# Mutating a nanobody against a Pseudomonas DUF3757 protein

The target was a DUF3757 domain-containing protein from an unclassified Pseudomonas.

Target sequence: MEYKHIYLAGLFFLNTQAFAVSQEFCPEAQNIHLTGAYYSAEGGWLGQAQTGDNSPLQRFVGGIYQPKDGSSSPTGGHIARCTYTTQNGNEVNLLYPLNAQGKTAVVKLEKLENWKTAEGYFGTTIYECTTQAKGACAFSRLKE

Starting nanobody, numbered sequentially along the chain: EVQLVESGGGLVQAGGSLRLSCVASGITGRLEAMAWYRQPPGNERDWVATIFIIIKEYADSVKGRFTVSRDNAKNTLYLQMNSLEPEDTATYYCWDRERGIWGQGTLVTVSS

Structure prediction before any mutation:
């Protein structure tokens, strides 16, 4: 069992797998909870309820990635939001958590086939993922 | 169109205080994830403070001296800077993380 994995893709070669384990995703709607005026999910995702709509989130709409500093690169940017609809049809944005230093983490996109380019503010390039399959809108933190 | 415009910079003596403002225009919605960065002369842009919905975080070098706040009714982000030191001299920028936009910057000069 464990020892056969060690010999083939071994414990040392599992360290290579550790880089892949860092993949992250927009939270599943059923794992997002409303407390007071705020939606939250594991890891520190946070969103604010619209005035007059405190219903559960129903459907994932899509995630948005913005390349940093006016680039168009999918390998250096920020997750701007993951958007959902409530049972009442209103949209709610969940914002990607701060890193351990309290700053916005820089990420790269994973599974690029699921991310489509679109036009952002000021004619910039953004990437949008609307694929509904679990784990489809994937990204990972860049070190440093 | 959407813009962030910083103001309130200037020349101040060490130990003094300044309040920076960042006014967002042309936005729909709230300023939920905003940050202040600063670029000292000849250096890279450094993170100063973040406001993330109800969470506020600060760089160690400014903790206890600087306070970030927000007035969503006025679409304005603030940075209150107290006990200023010459090392705080920089151009200060606001950043809207959610929309991916930067302001033009406001220069703060702290004289010894």
């Amino acid at each position: 069992m464990e020892y056969k994995h060690i010999y083939l893709a071994g414990l040392f070669f599992l360290n290579t797998q550790a880089f892949a384990v860092s993949q992250e995703f927009c939270p599943e709607a059923q794992n997002i909870h409303l407390t007071g005026a705020y939606y939250s999910a594991e890891g520190g995702w946070l969103g604010q309820a619209q005035t007059g709509d405190n219903s559960p989130l129903q459907r994932f709409v899509g995630g948005i990635y913005q390349p940093k500093d006016g680039s168009s690169s999918p390998t250096g940017g920020h997750i701007a939001r993951c958007t959902y609809t409530t049972q009442n049809g209103n949209e709610v944005n969940l914002l990607y958590p701060l890193n351990a230093q309290g700053k916005t983490a820089v990420v790269k996109l994973e599974k690029l086939e699921n991310w489509k380019t679109a036009e952002g503010y000021f004619g910039t390039t953004i990437y949008e993922c609307t694929t509904q399959a679990k784990g489809a809108c994937a990204f990972s933190r860049l070190k440093e | 169109e959407v813009q962030l415009v910083e103001s309130g910079g200037g020349l101040v003596q060490a130990g003094g205080s300044l309040r920076l403002s960042c006014v967002a225009s042309g936005i729909t919605g709230r300023l939920e994830a905003m940050a202040w960065y600063r670029q000292p002369p000849g250096n890279e842009r450094d993170w100063v403070a973040t406001i993330f919905i109800i969470i506020k975080e600060y760089a160690d070098s400014v903790k206890g001296r600087f306070t970030v706040s927000r007035d969503n009714a006025k679409n304005t982000l603030y940075l209150q800077m107290n006990s200023l030191e010459p090392e705080d001299t920089a151009t200060y920028y606001c950043w809207d993380r959610e929309r991916g936009i930067w302001g033009q910057g406001t220069l703060v000069t702290v004289s010894s």

All structures and outcomes here were computed predictions, and none was checked by experiment.

## Variant 1: Ile53Leu, Arg97Lys, Gly100Gln

In the nanobody's CDR2, Ile53 lay against target Tyr38, Leu46, Gly47 and Leu95. In CDR3, Arg97 hydrogen-bonded to target Thr104 and the Tyr96 backbone, while the Gly100 backbone bonded to target Gln66. Mutating all three ranked far worse than the start. No reliable pose emerged, so the damage could not be traced to any one mutation.

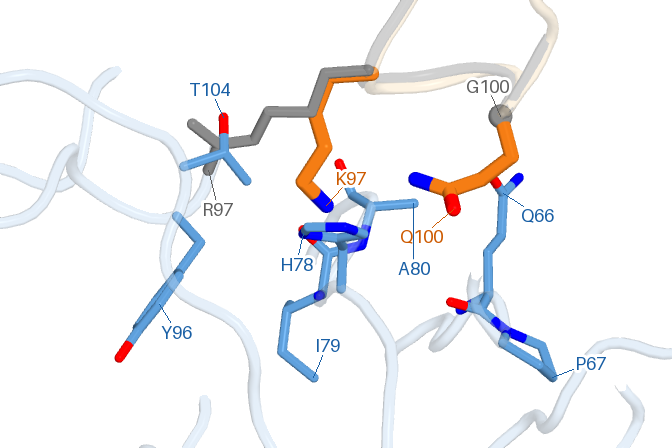
Arg97Lys and Gly100Gln laid onto the earlier pose near target Gln66, Tyr96 and Thr104, with old side chains gray, new ones orange and target residues blue. Only one of the repeated predictions is pictured each time, with dashes for its possible hydrogen bonds; the description keeps to bonds found in a majority of the models.

## Variant 2: Ile54Leu, Glu98Asp, Arg99Leu

Binder Ile54 touched target Tyr38. Glu98 met target Leu95 and hydrogen-bonded to Asn93, with backbone bonds to Gln66 and Arg81. Arg99 rested on target Tyr121, its backbone also bonding to Gln66. This variant ranked far worse than the start and could not be placed with confidence. The shorter aspartate may have fallen short of target Asn93, though either leucine could also have contributed.

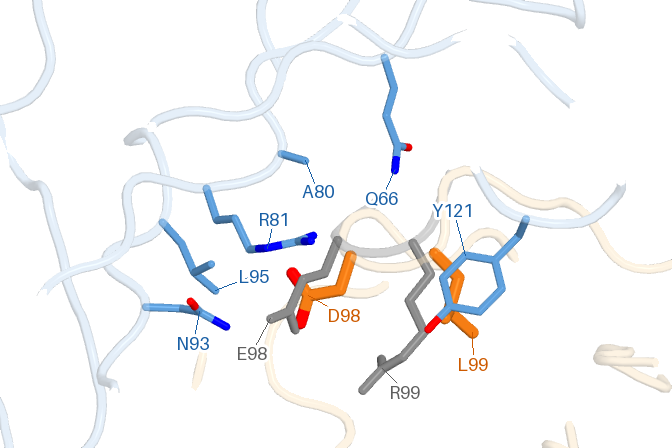
Glu98Asp and Arg99Leu overlaid on the earlier pose, with target Gln66, Arg81, Asn93 and Tyr121.

## Variant 3: Phe52His, Lys56Leu

The CDR2 ring of Phe52 covered target Leu46, Leu95, Tyr96 and Leu98, whereas binder Lys56 had no lasting contact. The pair ranked worse than the start, with an uncertain pose. A smaller, more polar ring plausibly suited this hydrophobic patch less well, although histidine was not tested alone.

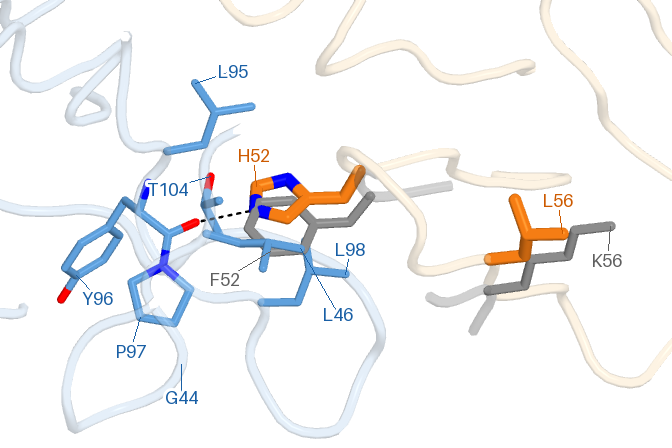
Phe52His and Lys56Leu, with target Leu46, Leu95, Tyr96 and Leu98.

## Variant 4: Ile53Val

This mutation trimmed one carbon from binder Ile53, where it met target Tyr38, Leu46, Gly47 and Leu95. The result ranked far worse than the start. There was no dependable pose to inspect, but in this background the interface apparently had little packing to spare.

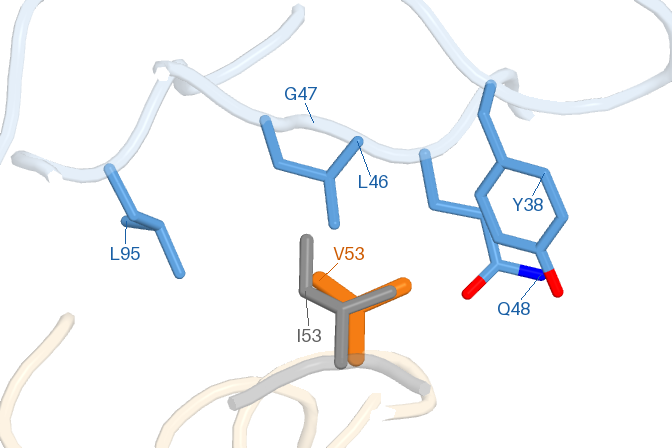
Ile53Val beside target Tyr38, Leu46, Gly47 and Leu95.

## Variant 5: Glu32Gln, Phe52His, Ile53Val

Glu32, in CDR1, only grazed target Gln48 and Leu95, while binder Phe52 and Ile53 shared the patch around target Leu46 and Leu95. The combination ranked better and became the best design so far.

Gln32 hydrogen-bonded to the backbones of target Gln48 and Asn93 and lay against Gln48 and Leu95. His52 touched target Leu95 and Leu98 and bonded to the Tyr96 backbone, and Val53 kept the isoleucine's partners. Binder Asn72 gained a bond to target Gln48, while binder Trp47, Trp95 and Arg97 lost contact with target Lys103, His78 and Tyr96, respectively.

Unlike glutamate, glutamine can donate hydrogen bonds to backbone carbonyls. That may explain why mutations from two poorer variants were now tolerated, but Glu32Gln was never tried alone.

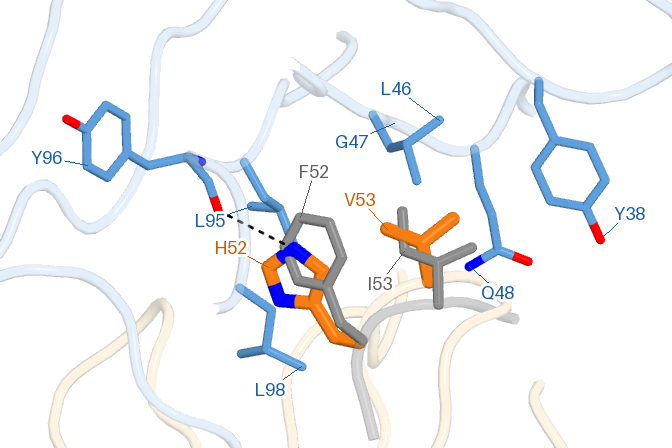
Ile53Val and Phe52His, with target Tyr38, Leu46, Leu95, Tyr96 and Leu98.

## Variant 6: Val53Ala, Arg97Lys, Ile101Thr

Binder Val53 occupied the patch at target Tyr38 and Leu46, Arg97 now only brushed target Thr104 and its surroundings, and Ile101 leaned on target Tyr121 and Phe122. Against variant 5, the mutations ranked far worse, yielding no credible pose. Alanine and threonine both offered less nonpolar surface, a possible cause that could not be separated from the lysine.

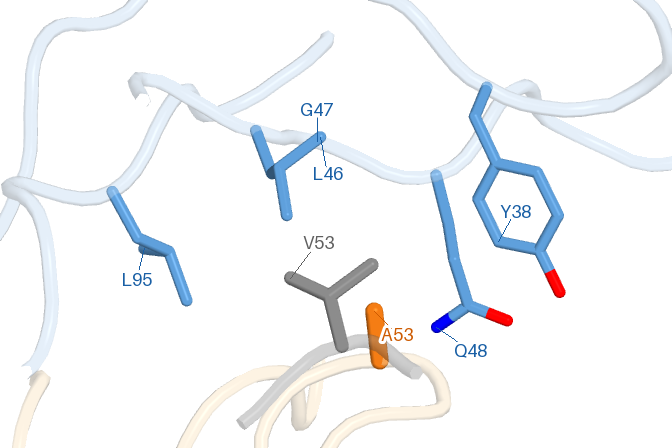
Val53Ala superposed on the earlier pose, near target Tyr38, Leu46 and Leu95.

## Variant 7: Leu31Ala, Glu98Leu

Leu31 of CDR1 made marginal contact with target Gln48, while binder Glu98 bonded to target Gln66, Arg81 and Asn93. This pair also ranked far worse than variant 5, and its placement was unresolved. Leucine cannot make the side-chain bond to target Asn93, which offered one explanation, though a shaping role for binder Leu31 remained possible.

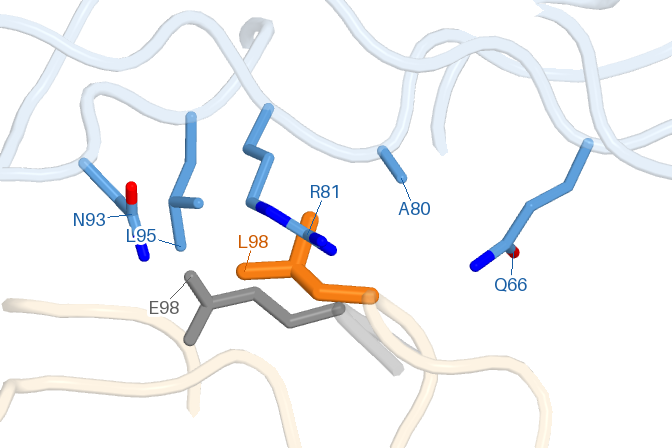
Glu98Leu laid onto the earlier pose, with target Gln66, Arg81, Asn93 and Leu95.

## Variant 8: Gln32Trp, Gly100Gln, Ile101His

Binder Gln32 bridged the backbones of target Gln48 and Asn93, Gly100 skimmed target Gln66, and Ile101 met target Tyr121 and Phe122. Replacing them ranked far worse than variant 5. With no trustworthy pose, the candidate causes included losing the amide, crowding by tryptophan, a stiffer CDR3 and poorer packing against the aromatic pair.

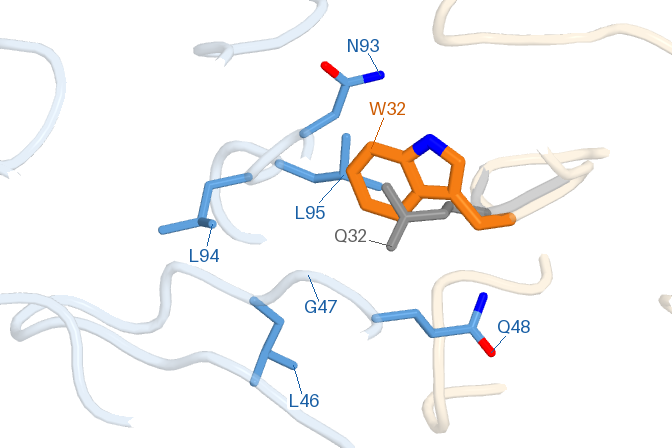
Gln32Trp overlaid on the earlier pose, near target Gln48, Asn93 and Leu95.

## Variant 9: Glu98Phe

Here the only residue changed was binder Glu98, which lay on target Leu95 and bonded through its side chain to Asn93. The variant ranked far worse than variant 5 and had no convincing pose. This isolated position 98 as sensitive. Together with the aspartate and leucine variants, it suggested that the site needed both glutamate's reach and its polar tip.

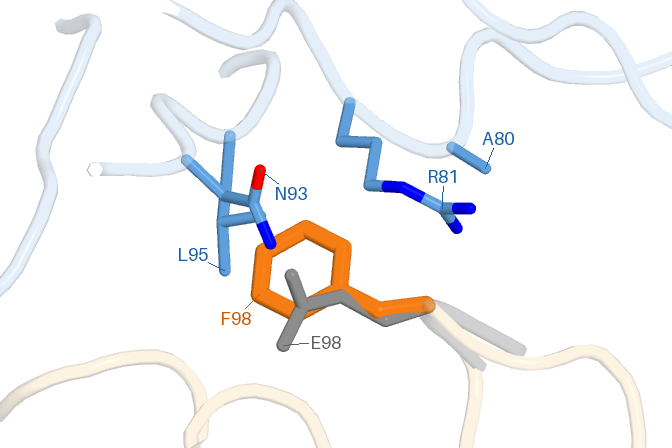
Glu98Phe superposed on the earlier pose, with target Ala80, Arg81, Asn93 and Leu95.

## Variant 10: Arg30Ser, Ala33Trp, His52Trp

In CDR1, Arg30 lay along target Gln48 and bonded to Thr51, and Ala33 just reached target Leu95. Binder His52 sat against target Leu95 and Leu98. The trio ranked far worse than variant 5, leaving the pose in doubt. Two tryptophans may have overfilled the space around target Leu95, and serine was probably too short to replace the arginine.

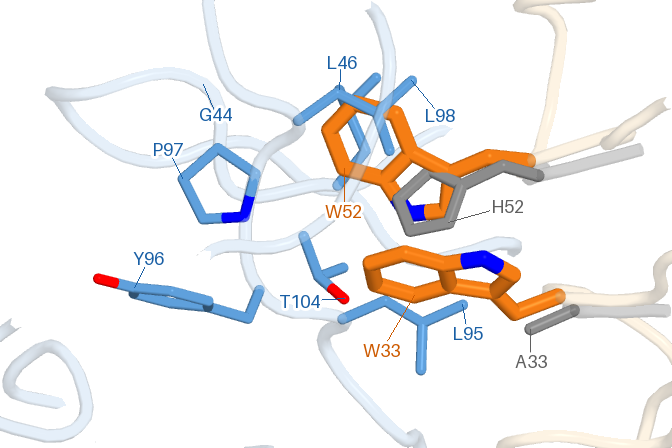
His52Trp and Ala33Trp, with target Leu46, Leu95, Tyr96 and Leu98.

## Variant 11: Arg99Lys

Binder Arg99 rested against target Tyr121. With lysine there, the design ranked about level with variant 5, which was retained. Lys99 kept the tyrosine contact, and a bond to target Gln48 passed from binder Asn72 to Arg70. Either long, positively charged side chain seemed able to lie along the ring.

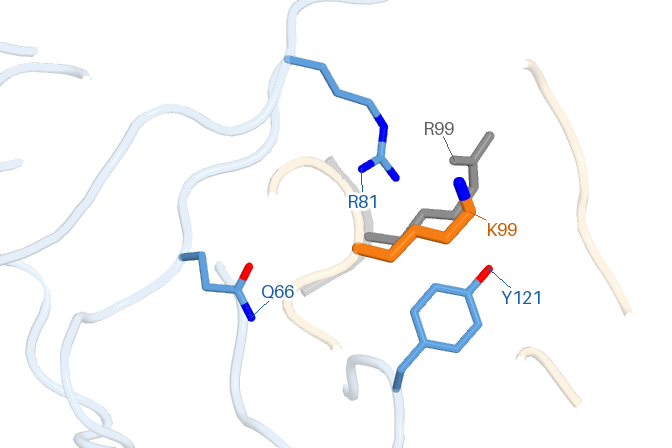
Arg99Lys, with target Gln66, Arg81 and Tyr121.

## Variant 12: His52Trp, Arg99Tyr

Binder His52 touched target Leu95 and Leu98 and bonded to the Tyr96 backbone, while Arg99 contacted target Tyr121. These aromatic replacements ranked far worse than variant 5 and gave no reliable pose. Tryptophan at 52 had now appeared in two poor variants, consistent with excess bulk, though never on its own.

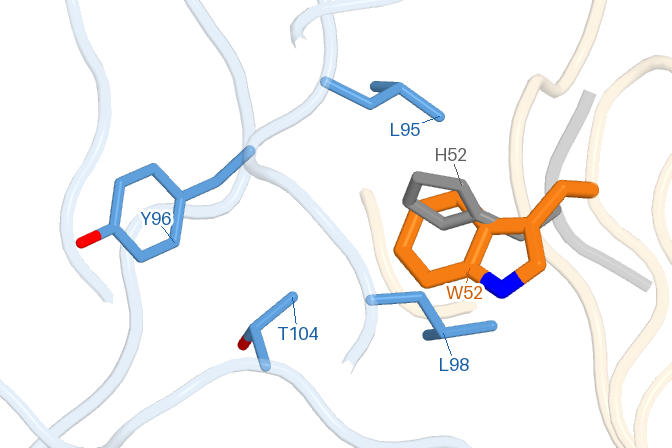
His52Trp laid onto the earlier pose, near target Leu95, Tyr96, Leu98 and Thr104.

## Variant 13: Arg97Ser

Binder Arg97 made only glancing contact with target Gln66, Ala80, Leu98, Gly102 and Thr104. Serine ranked better than variant 5, giving a new best design so far. The Ser97 backbone hydrogen-bonded to target Gln66. Removing a large, charged side chain with no firm partner probably let the loop settle more comfortably.

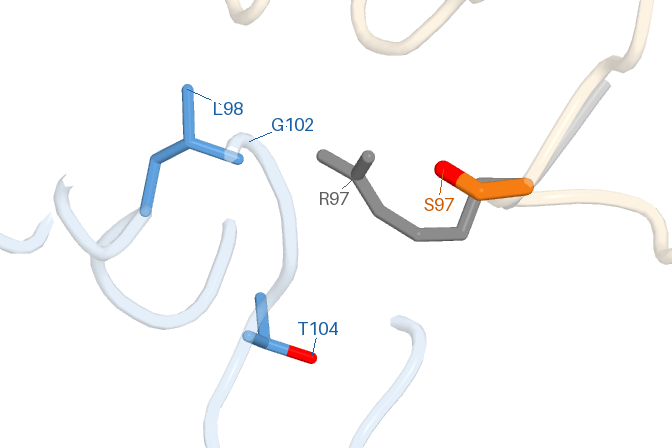
Arg97Ser beside target Leu98, Gly102 and Thr104.

## Variant 14: His52Val, Gly100Thr

Binder His52 engaged target Leu95, Tyr96 and Leu98, and Gly100 lightly touched target Gln66. Compared with variant 13, this pair ranked far worse.

Thr100 bonded to target Gln66 and binder Gln32 gained packing against target Gln48, but Val52 reached only target Leu98. Binder Trp47 and Thr50 both lost target Gly102, and Thr50 also lost Leu98. A ring at 52 may have been needed to seat this side of the interface, although the threonine could have shared the blame.

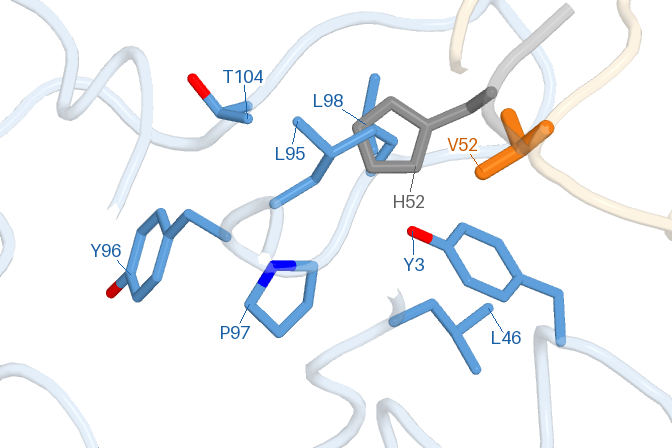
His52Val, with target Leu46, Leu95, Tyr96 and Leu98.

## Variant 15: Ala33Gly, Lys56Leu, Ser97Asp

Binder Ala33 grazed target Leu95, Lys56 had no persistent partner, and the Ser97 backbone bonded to target Gln66. The variant ranked better than variant 13, and all three mutations were carried forward. Contacts at the mutated positions were unchanged, though the binder's Gly100 backbone regained its bond to target Gln66. The contacts did little to explain the gain.

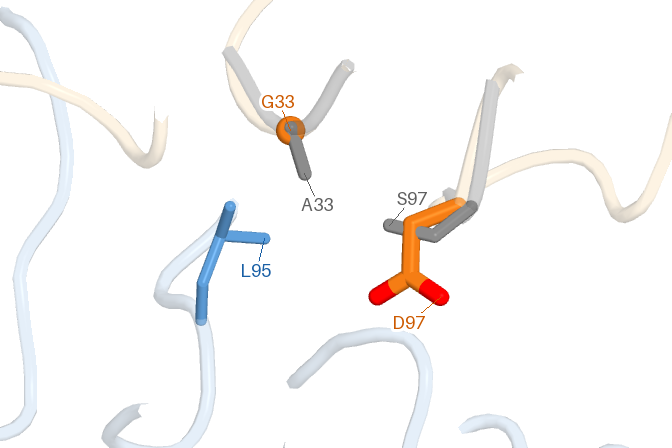
Ser97Asp and Ala33Gly, with target Leu95.

## Variant 16: His52Phe, Asp97Gln

Binder His52 lay on target Leu95 and Leu98 and bonded to the Tyr96 backbone, while Asp97 held target Gln66 through its own backbone alone. Ranking better than variant 15, this pair became the best design so far.

Phe52 spread across target Leu46, Leu95, Tyr96, Pro97 and Leu98. Gln97 nestled against target His78 and Thr104, bonding to Thr104 and the Ile79 backbone, and through its own backbone to His78. Binder Trp47, Glu57 and Trp95 regained target Lys103, Gly102 and His78, respectively, while binder Tyr37, Val53 and Glu98 lost target Lys103, Leu95 and Gln66. Broader hydrophobic cover and an amide long enough to find partners could both have helped.

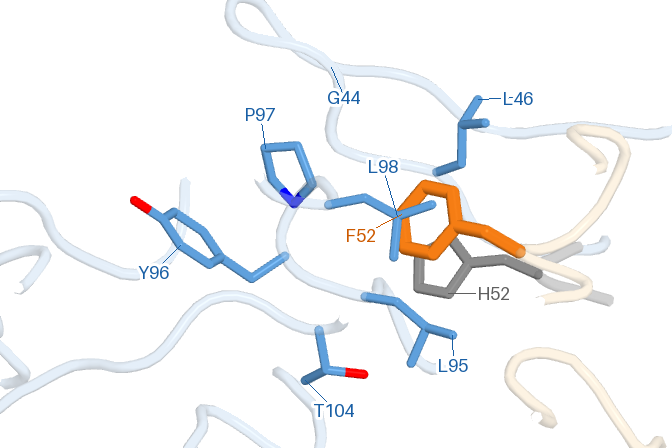
His52Phe among target Leu46, Leu95, Tyr96, Pro97 and Leu98.

## Variant 17: Glu57Lys

Glu57, in CDR2, touched target Gly102. Reversing its charge left the ranking essentially unchanged from variant 16, so glutamate stayed. Lys57 made the same contact, suggesting that charge mattered little there.

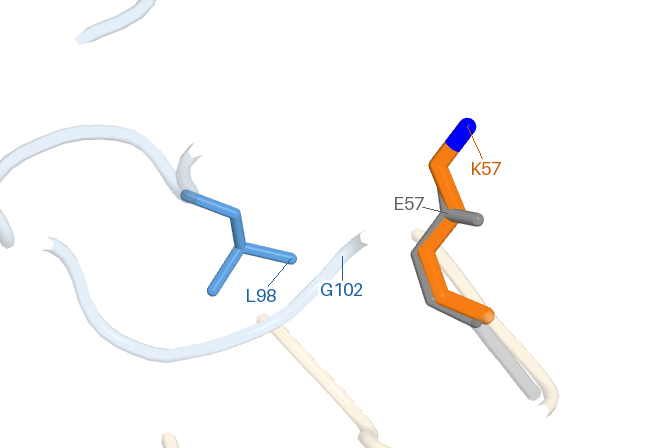
Glu57Lys near target Leu98 and Gly102.

## The final design and what the target wants

Variant 16 was the best overall and ranked far better than the start, with a confidently predicted interface. It carried Glu32Gln, Ala33Gly, Ile53Val, Lys56Leu and Arg97Gln, with position 52 restored to phenylalanine.

Final sequence: EVQLVESGGGLVQAGGSLRLSCVASGITGRLQGMAWYRQPPGNERDWVATIFVIILEYADSVKGRFTVSRDNAKNTLYLQMNSLEPEDTATYYCWDQERGIWGQGTLVTVSS

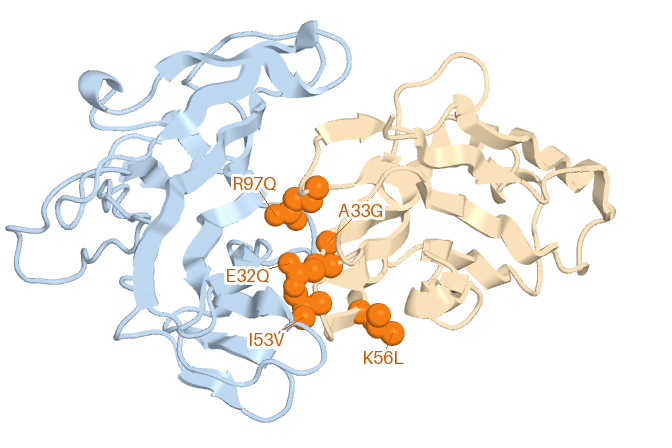
The final complex, with the target pale blue, the binder pale orange and side chains that differ from the start as orange spheres.

The predictions favored hydrophobic CDR2 cover over target Tyr38, Leu46, Leu95 and Leu98, using a medium-sized ring at binder position 52 and branched aliphatic residues at 53 to 55. Valine at 53 depended on its background. Around this core they favored polar side chains with enough reach: Gln32 for the target's Gln48 and Asn93 backbones, Gln97 for target Ile79 and Thr104, and Glu98 for target Asn93. Arginine or lysine at binder position 99 suited target Tyr121, and Ile101 covered both that ring and target Phe122.

The predictions disfavored replacing binder Glu98, most clearly with phenylalanine, and keeping a loosely engaged arginine at 97. On the weaker evidence of combined mutations, they also argued against tryptophan at 32, 33 or 52, valine at 52, larger residues in place of Gly100, and polar residues at 101.